# Substitutions in a minibinder against a VOC domain-containing protein

Target, a VOC domain-containing protein (possibly a single domain of it): MTASTDDSTGTTDAAGITGLGVVLGSTDSDALIAWYRAALEPLGAHWAEHLLVIGPGAIIGFDERDDVADQAAEPGRQLINLTVRDIRAAERHLNALGVTWVRPVEEVGGGWYFSTIVDPVGNYLQILQGPGAP

Starting minibinder, 91 residues: GRRRGAAMSEPRVRKLFALLDTVFARIEEMMANPDDVDDDEVGEAFYAVIQRFEALLRAAPPGNPHAEEGKRRMAALGDDPRFRALLRRIQ

The site combines target strands, which carry E106, V108, G109, W112, F114 and Q126, with loop residues such as G130 and P131. Binder helices 2, 3 and 4 meet it. Binder F46, V49, I50, M74 and F83 gather around target W112, while binder K71 and R58 reach target E106 and Q126.

All structures and binding effects here are computed, so however plausible, they remain unmeasured predictions. Each mutant is built from and compared with the reference, meaning the best design so far. Substitutions are always in the binder.

## 1. A75S and L77K

This mutant changes A to S at position 75 and L to K at position 77, both in helix 3. A75 rests against target G109, and L77 grazes target W112.

Should the pair be adopted, the target is predicted to be held far more weakly. No reliable bound arrangement emerges. Polar groups may be costly beside this largely nonpolar patch, though either substitution could be responsible.

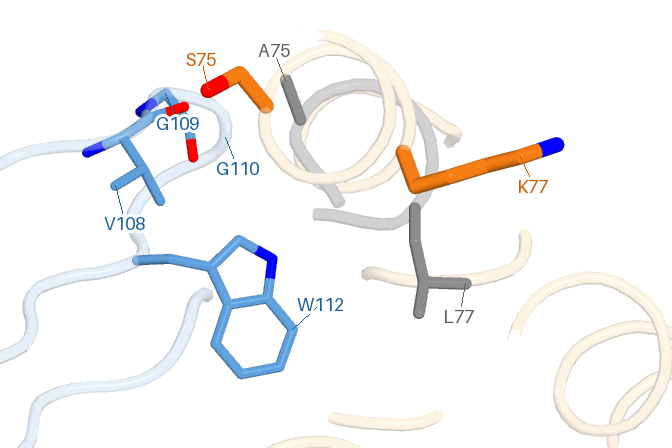
A75S and L77K laid onto the reference pose near target V108, G109, G110 and W112, with old side chains gray, new ones orange and target residues blue. Each close-up shows one of several predicted models, with close polar atoms joined by dashes; the description keeps to bonds found in a majority of the models.

## 2. D79I and Q91E

D becomes I at position 79 in helix 3, and Q becomes E at position 91, the chain's end. D79 brushes target G110, and Q91 brushes target G132 and P134.

With these substitutions, predicted affinity stays about where it was, and the reference stands. I79 keeps the faint contact, while E91 has no lasting partner. Both positions seem too peripheral for their charge to matter much.

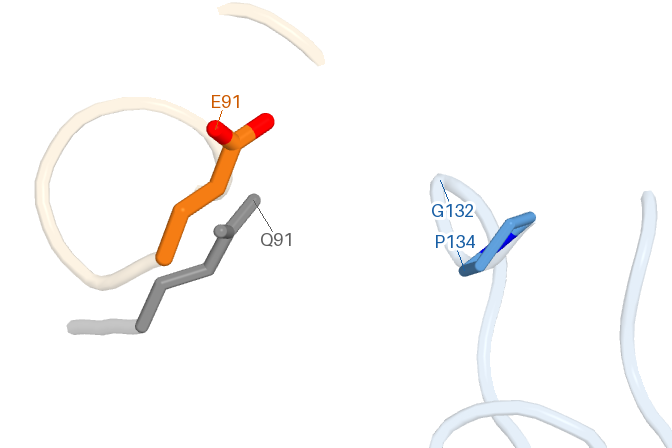
Q91E beside target G132 and P134.

## 3. Y47W and A75F

The substitutions are Y to W at position 47 in helix 2 and A to F at position 75. Y47 only skims target T83, and A75 lies on target G109.

The prediction flags a large drop in affinity. Yet W47 now packs against target T83, and F75 covers target G109 and G110, so the contacts do not explain the loss. One possibility is that a bulky ring props the helices away from their best fit.

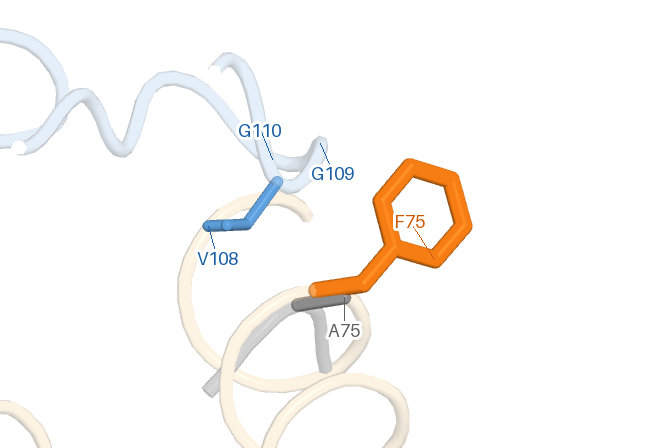
A75F with target V108, G109 and G110.

## 4. L77Y and G78N

Helix 3 takes L to Y at position 77 and G to N at position 78. L77 lightly touches target W112, and G78 sits at the edge of target G110, W112 and P131.

With both installed, the design is expected to prove a far inferior binder. The model cannot place it with confidence. Both residues grow, so crowding near target W112 is plausible, but their effects cannot be separated.

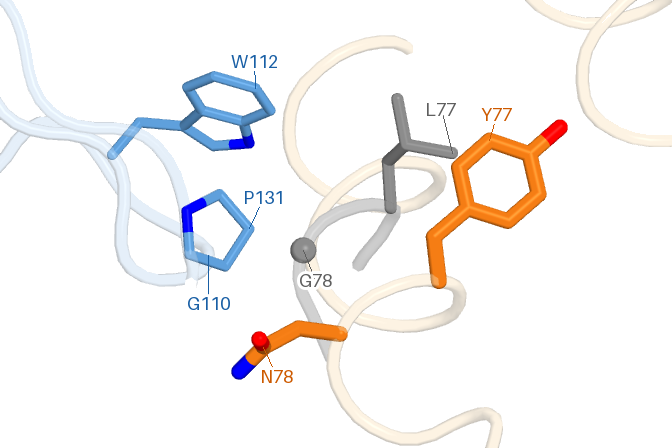
G78N and L77Y near target G110, W112 and P131.

## 5. Y47H

The only substitution is Y to H at position 47, where the tyrosine makes marginal contact with target T83.

Relative to the reference, it is predicted to be neutral for binding, and it is not kept. H47 has no steady contact with the target, which suggests that the original touch contributes little.

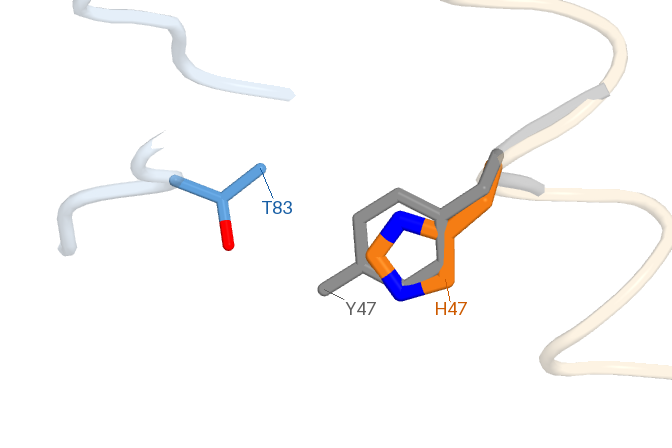
Y47H next to target T83.

## 6. G78I

Here G becomes I at position 78. The glycine makes only glancing contact with target G110, W112 and P131.

Should this be adopted, the modelled hold on the target is far weaker. No dependable pose is found. Polar asparagine in mutant 4 and nonpolar isoleucine here both accompany large losses, pointing to size as the problem. Glycine probably lets helix 3 approach where a side chain would not fit.

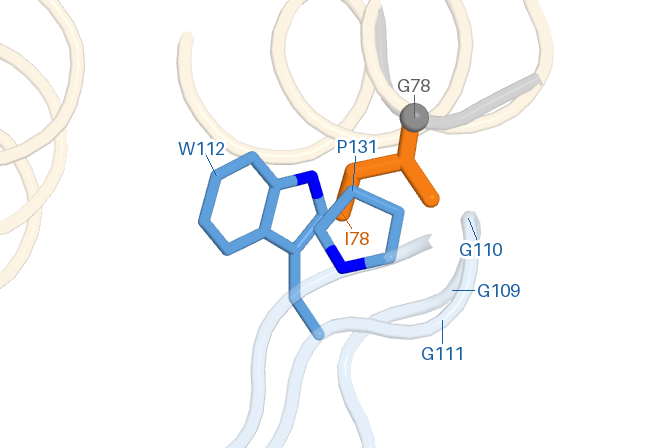
G78I laid onto the reference pose among target G109, G110, G111, W112 and P131.

## 7. F46T and E54R

Helix 2 receives F to T at position 46 and E to R at position 54. F46 packs against target W112 and G130, and E54 against target F114.

With this pair, computed affinity falls steeply. T46 no longer reaches the target consistently. R54 stays on target F114 and hydrogen bonds to target Q126, but brings positive charge close to target R103. The salt bridge from binder K71 to target E106 also disappears. Lost aromatic packing and charge repulsion may both contribute.

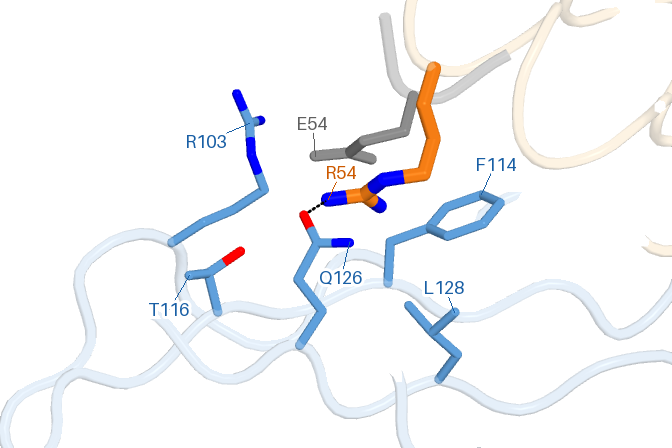
E54R among target R103, F114, T116, Q126 and L128.

## 8. F53E and F83K

F becomes E at position 53 in helix 2, and F becomes K at position 83 in helix 4. F53 covers target V108 and F114, while binder F83 covers target W112 and P131.

This mutant is flagged for much lower predicted affinity, and its placement on the target is uncertain. Both substitutions put a charge where a ring met hydrophobic surface. Burying such charges is probably expensive, though the share of each is unknown.

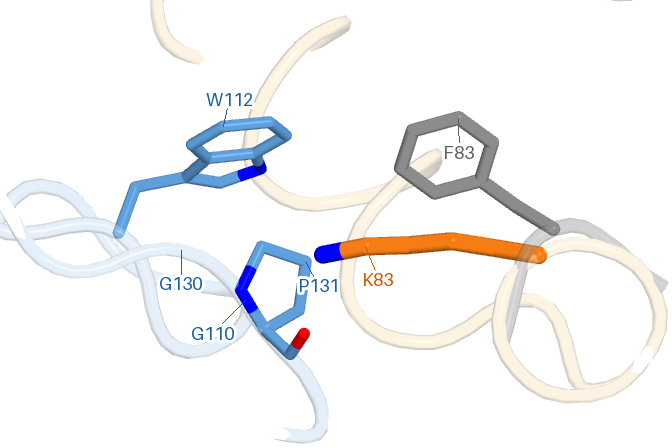
F83K laid onto the reference pose near target G110, W112, G130 and P131.

## 9. I50G

This mutant has I to G at position 50, a helix 2 residue that packs against target W112.

With glycine installed, the design is predicted to be an inferior binder. G50 loses target W112 and merely grazes target F114. Removing the side chain likely leaves a gap in the hydrophobic cluster, and glycine may also loosen the helix.

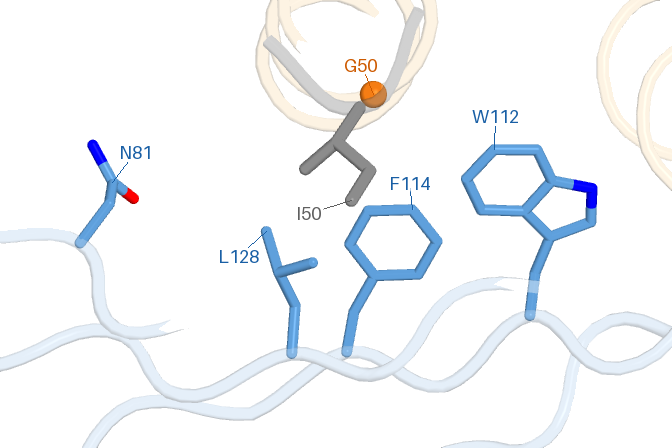
I50G with target N81, W112, F114 and L128.

## 10. I50Y and A75Q

The substitutions are I to Y at position 50 and A to Q at position 75. I50 leans on target W112, and A75 on target G109.

Relative to the reference, the pair is expected to be detrimental to binding. Y50 spreads across target W112, F114, L128 and Q129 and hydrogen bonds to the backbone of target Y113 and Q129. Q75 stays on target G109. However, binder K71 loses its salt bridge to target E106, and binder F83 leaves target P131. The larger side chains may gain local contact by shifting the rest of the binder.

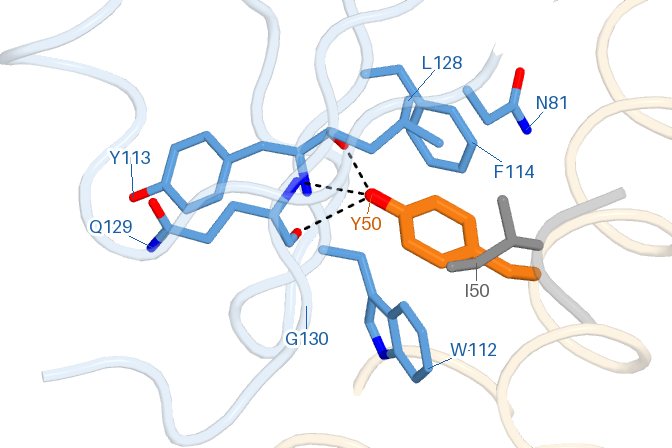
I50Y among target N81, W112, Y113, F114, L128, Q129 and G130.

## 11. F53P and Q91L

F becomes P at position 53, and Q becomes L at position 91. F53 sits on target V108 and F114, whereas Q91 just reaches target G132 and P134.

Should both be adopted, the predicted grip is far weaker, and no trustworthy complex forms in the model. Proline is the likelier cause, since it removes the ring and disrupts helical hydrogen bonding, while position 91 tolerates a change in mutant 2. Mutant 8 also loses this ring, with a similar result.

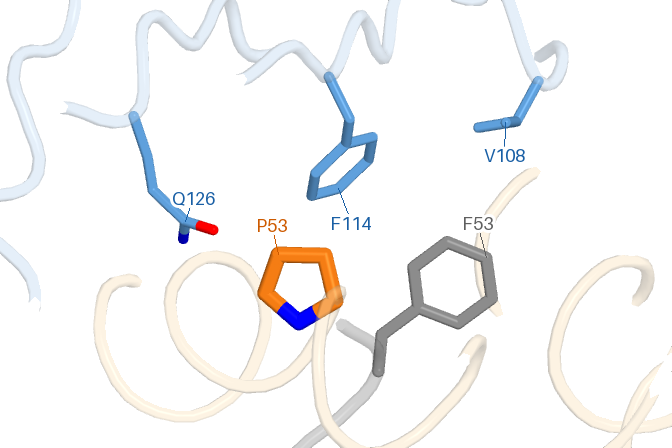
F53P laid onto the reference pose near target V108, F114 and Q126.

## 12. L57I and G70A

This mutant carries L to I at position 57 in helix 2 and G to A at position 70 in helix 3. L57 skims target R103 and E106, and G70 has no steady target contact.

With these substitutions, predicted affinity rises, and the mutant becomes the reference. I57 only brushes target R103 and A70 stays off the target, but binder K71 gains packing against target V108. Alanine may steady helix 3, or isoleucine may adjust how the helices sit. Neither is tested alone.

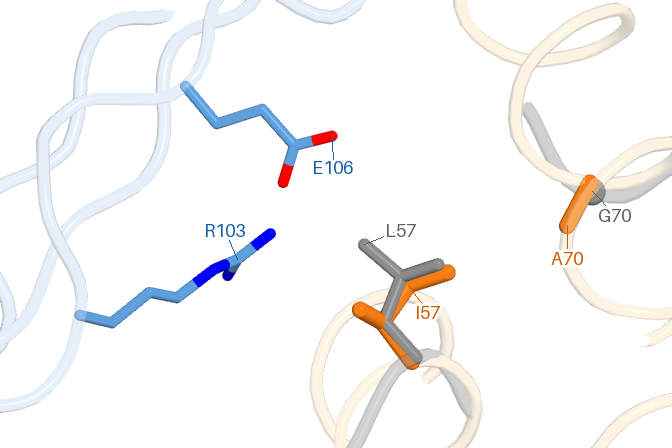
L57I and G70A, with target R103 and E106.

## 13. E54Q

The substitution is E to Q at position 54. In the current reference, E54 forms a salt bridge with target R103 and packs against target F114.

Predicted affinity comes out essentially flat, so E54 stays. Q54 gives up the salt bridge but keeps the packing. The negative charge therefore looks dispensable, although the positive charge in mutant 7 may still be unwelcome.

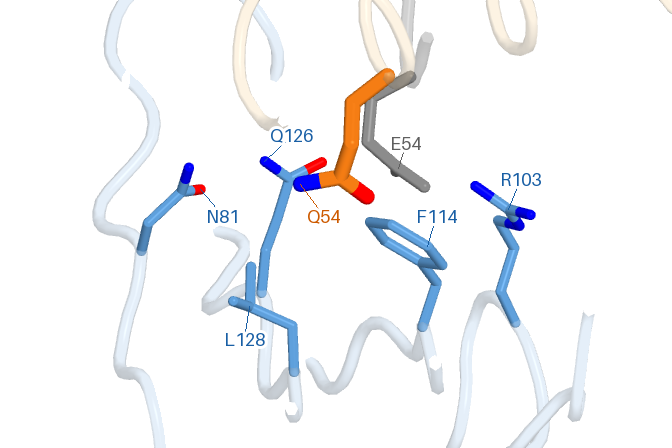
E54Q among target N81, R103, F114, Q126 and L128.

## 14. K71N and M74I

Helix 3 takes K to N at position 71 and M to I at position 74. K71 pairs with target E106 and lies against target V108. M74 packs on target W112 and F114 and makes a backbone hydrogen bond with that tryptophan.

With both installed, the modelled binder proves inferior. N71 loses the salt bridge and hardly reaches target V108. I74 keeps its interactions with target W112 but loses target F114. Binder F46 gains packing with target T83, and E54 a hydrogen bond to target Q126, apparently without making up for the shorter reach of the new side chains.

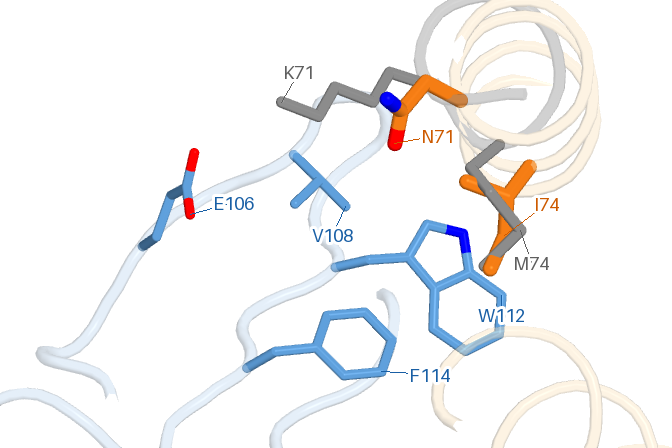
M74I and K71N facing target E106, V108, W112 and F114.

## 15. M74E and L87Y

M becomes E at position 74, and L becomes Y at position 87 in helix 4. M74 contacts target W112 and F114, and L87 rests on target P131.

Relative to the reference, the pair is predicted to be severely detrimental to binding. The pose is too uncertain to read contacts from. A carboxylate is probably ill suited to the aromatic surface at position 74, though the bulkier Y87 could also interfere.

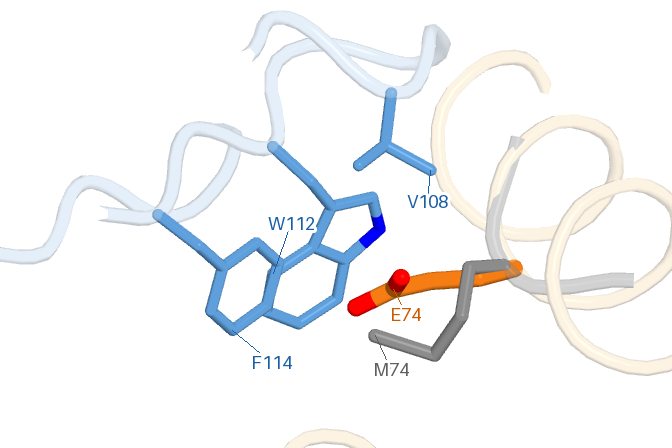
M74E laid onto the reference pose near target V108, W112 and F114.

## 16. R58H

This mutant changes R to H at position 58 in helix 2. R58 hydrogen bonds to target Q126 in the starting design, but in the current reference it only grazes target L79 and Q126.

Should histidine be adopted, the target is predicted to be held more tightly, and the mutant becomes the reference. H58 hydrogen bonds to target Q126. Binder E54 trades its salt bridge with target R103 for hydrogen bonds to target N81 and Q126, and binder I50 gains target L128. A shorter, mostly uncharged residue near target R103 may let helix 2 settle more closely.

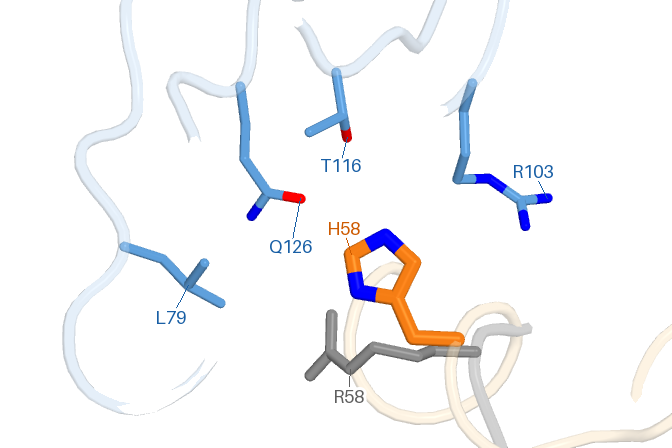
R58H with target L79, R103, T116 and Q126.

## 17. V49A and L87M

The substitutions are V to A at position 49 in helix 2 and L to M at position 87. V49 packs against target W112, and L87 against target P131.

With this pair, computed affinity falls sharply. A49 loses steady contact, M87 only skims target P131, and binder F46 comes away from target G130. Both replacements are hydrophobic, so the fit here seems to depend on shape as well as nonpolar character.

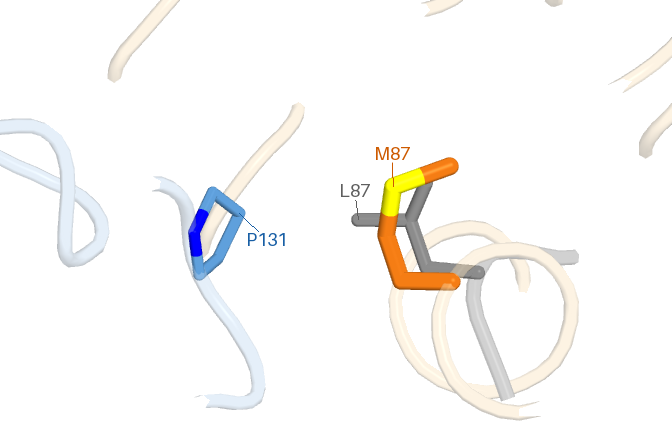
L87M beside target P131.

## 18. K15R and H58N

K becomes R at position 15 in helix 1, and H becomes N at position 58. K15 has no steady target contact, and H58 hydrogen bonds to target Q126.

The prediction flags a gain in affinity, and this mutant becomes the reference. N58 keeps the hydrogen bond, while R15 stays off the target. Binder E54 now packs against target Q126, and binder I57 gains packing and a backbone hydrogen bond with target R103. The compact amide may allow a closer approach, although an indirect effect of R15 cannot be excluded.

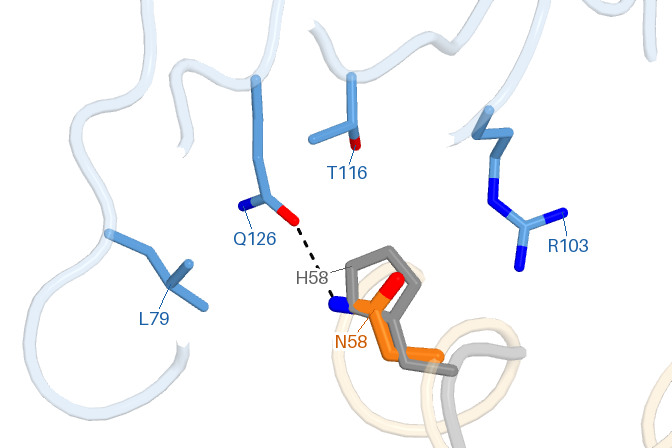
H58N with target L79, R103, T116 and Q126.

## The resulting design

Best design overall: GRRRGAAMSEPRVRRLFALLDTVFARIEEMMANPDDVDDDEVGEAFYAVIQRFEALINAAPPGNPHAEEAKRRMAALGDDPRFRALLRRIQ

This is mutant 18, which differs from the start by K15R, L57I, R58N and G70A. Its predicted binding is far better than that of the starting design, and its interface is modelled with confidence.

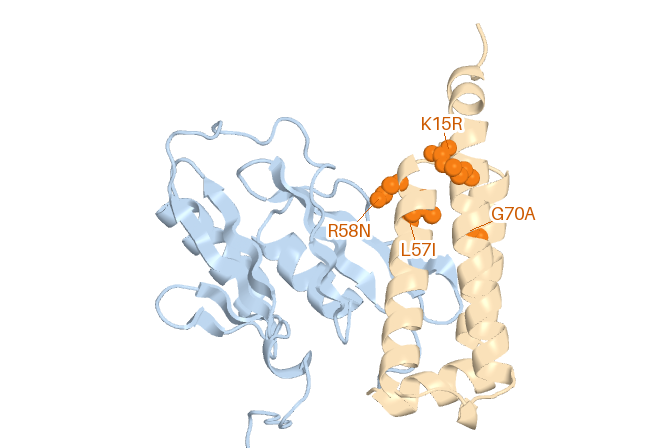
The whole final complex, with the target pale blue, the binder pale orange and side chains that differ from the start as orange spheres.

## What this target wants from a binder

The predictions favor a closely fitted hydrophobic cover over target W112, V108, F114 and P131. In the binder, this means aromatic rings at F46, F53 and F83, branched aliphatic side chains at V49, I50 and L87, and a long, flexible M74. They also favor keeping A75 and G78 small where helix 3 passes target G109 and G110. Much of this evidence comes from paired substitutions, but I50 and G78 each have support from a single one.

At the polar edge, the predictions favor a long, positive K71 opposite target E106, glutamate or glutamine at binder position 54, and a compact hydrogen-bonding residue at binder position 58 facing target Q126. I57 and A70 help as a pair. Binder positions 47, 79 and 91 accept at least some change.

The predictions argue against charges or gaps in the hydrophobic cluster, proline within helix 2, positive charge near target R103, and extra bulk that gains contacts locally while disturbing them elsewhere.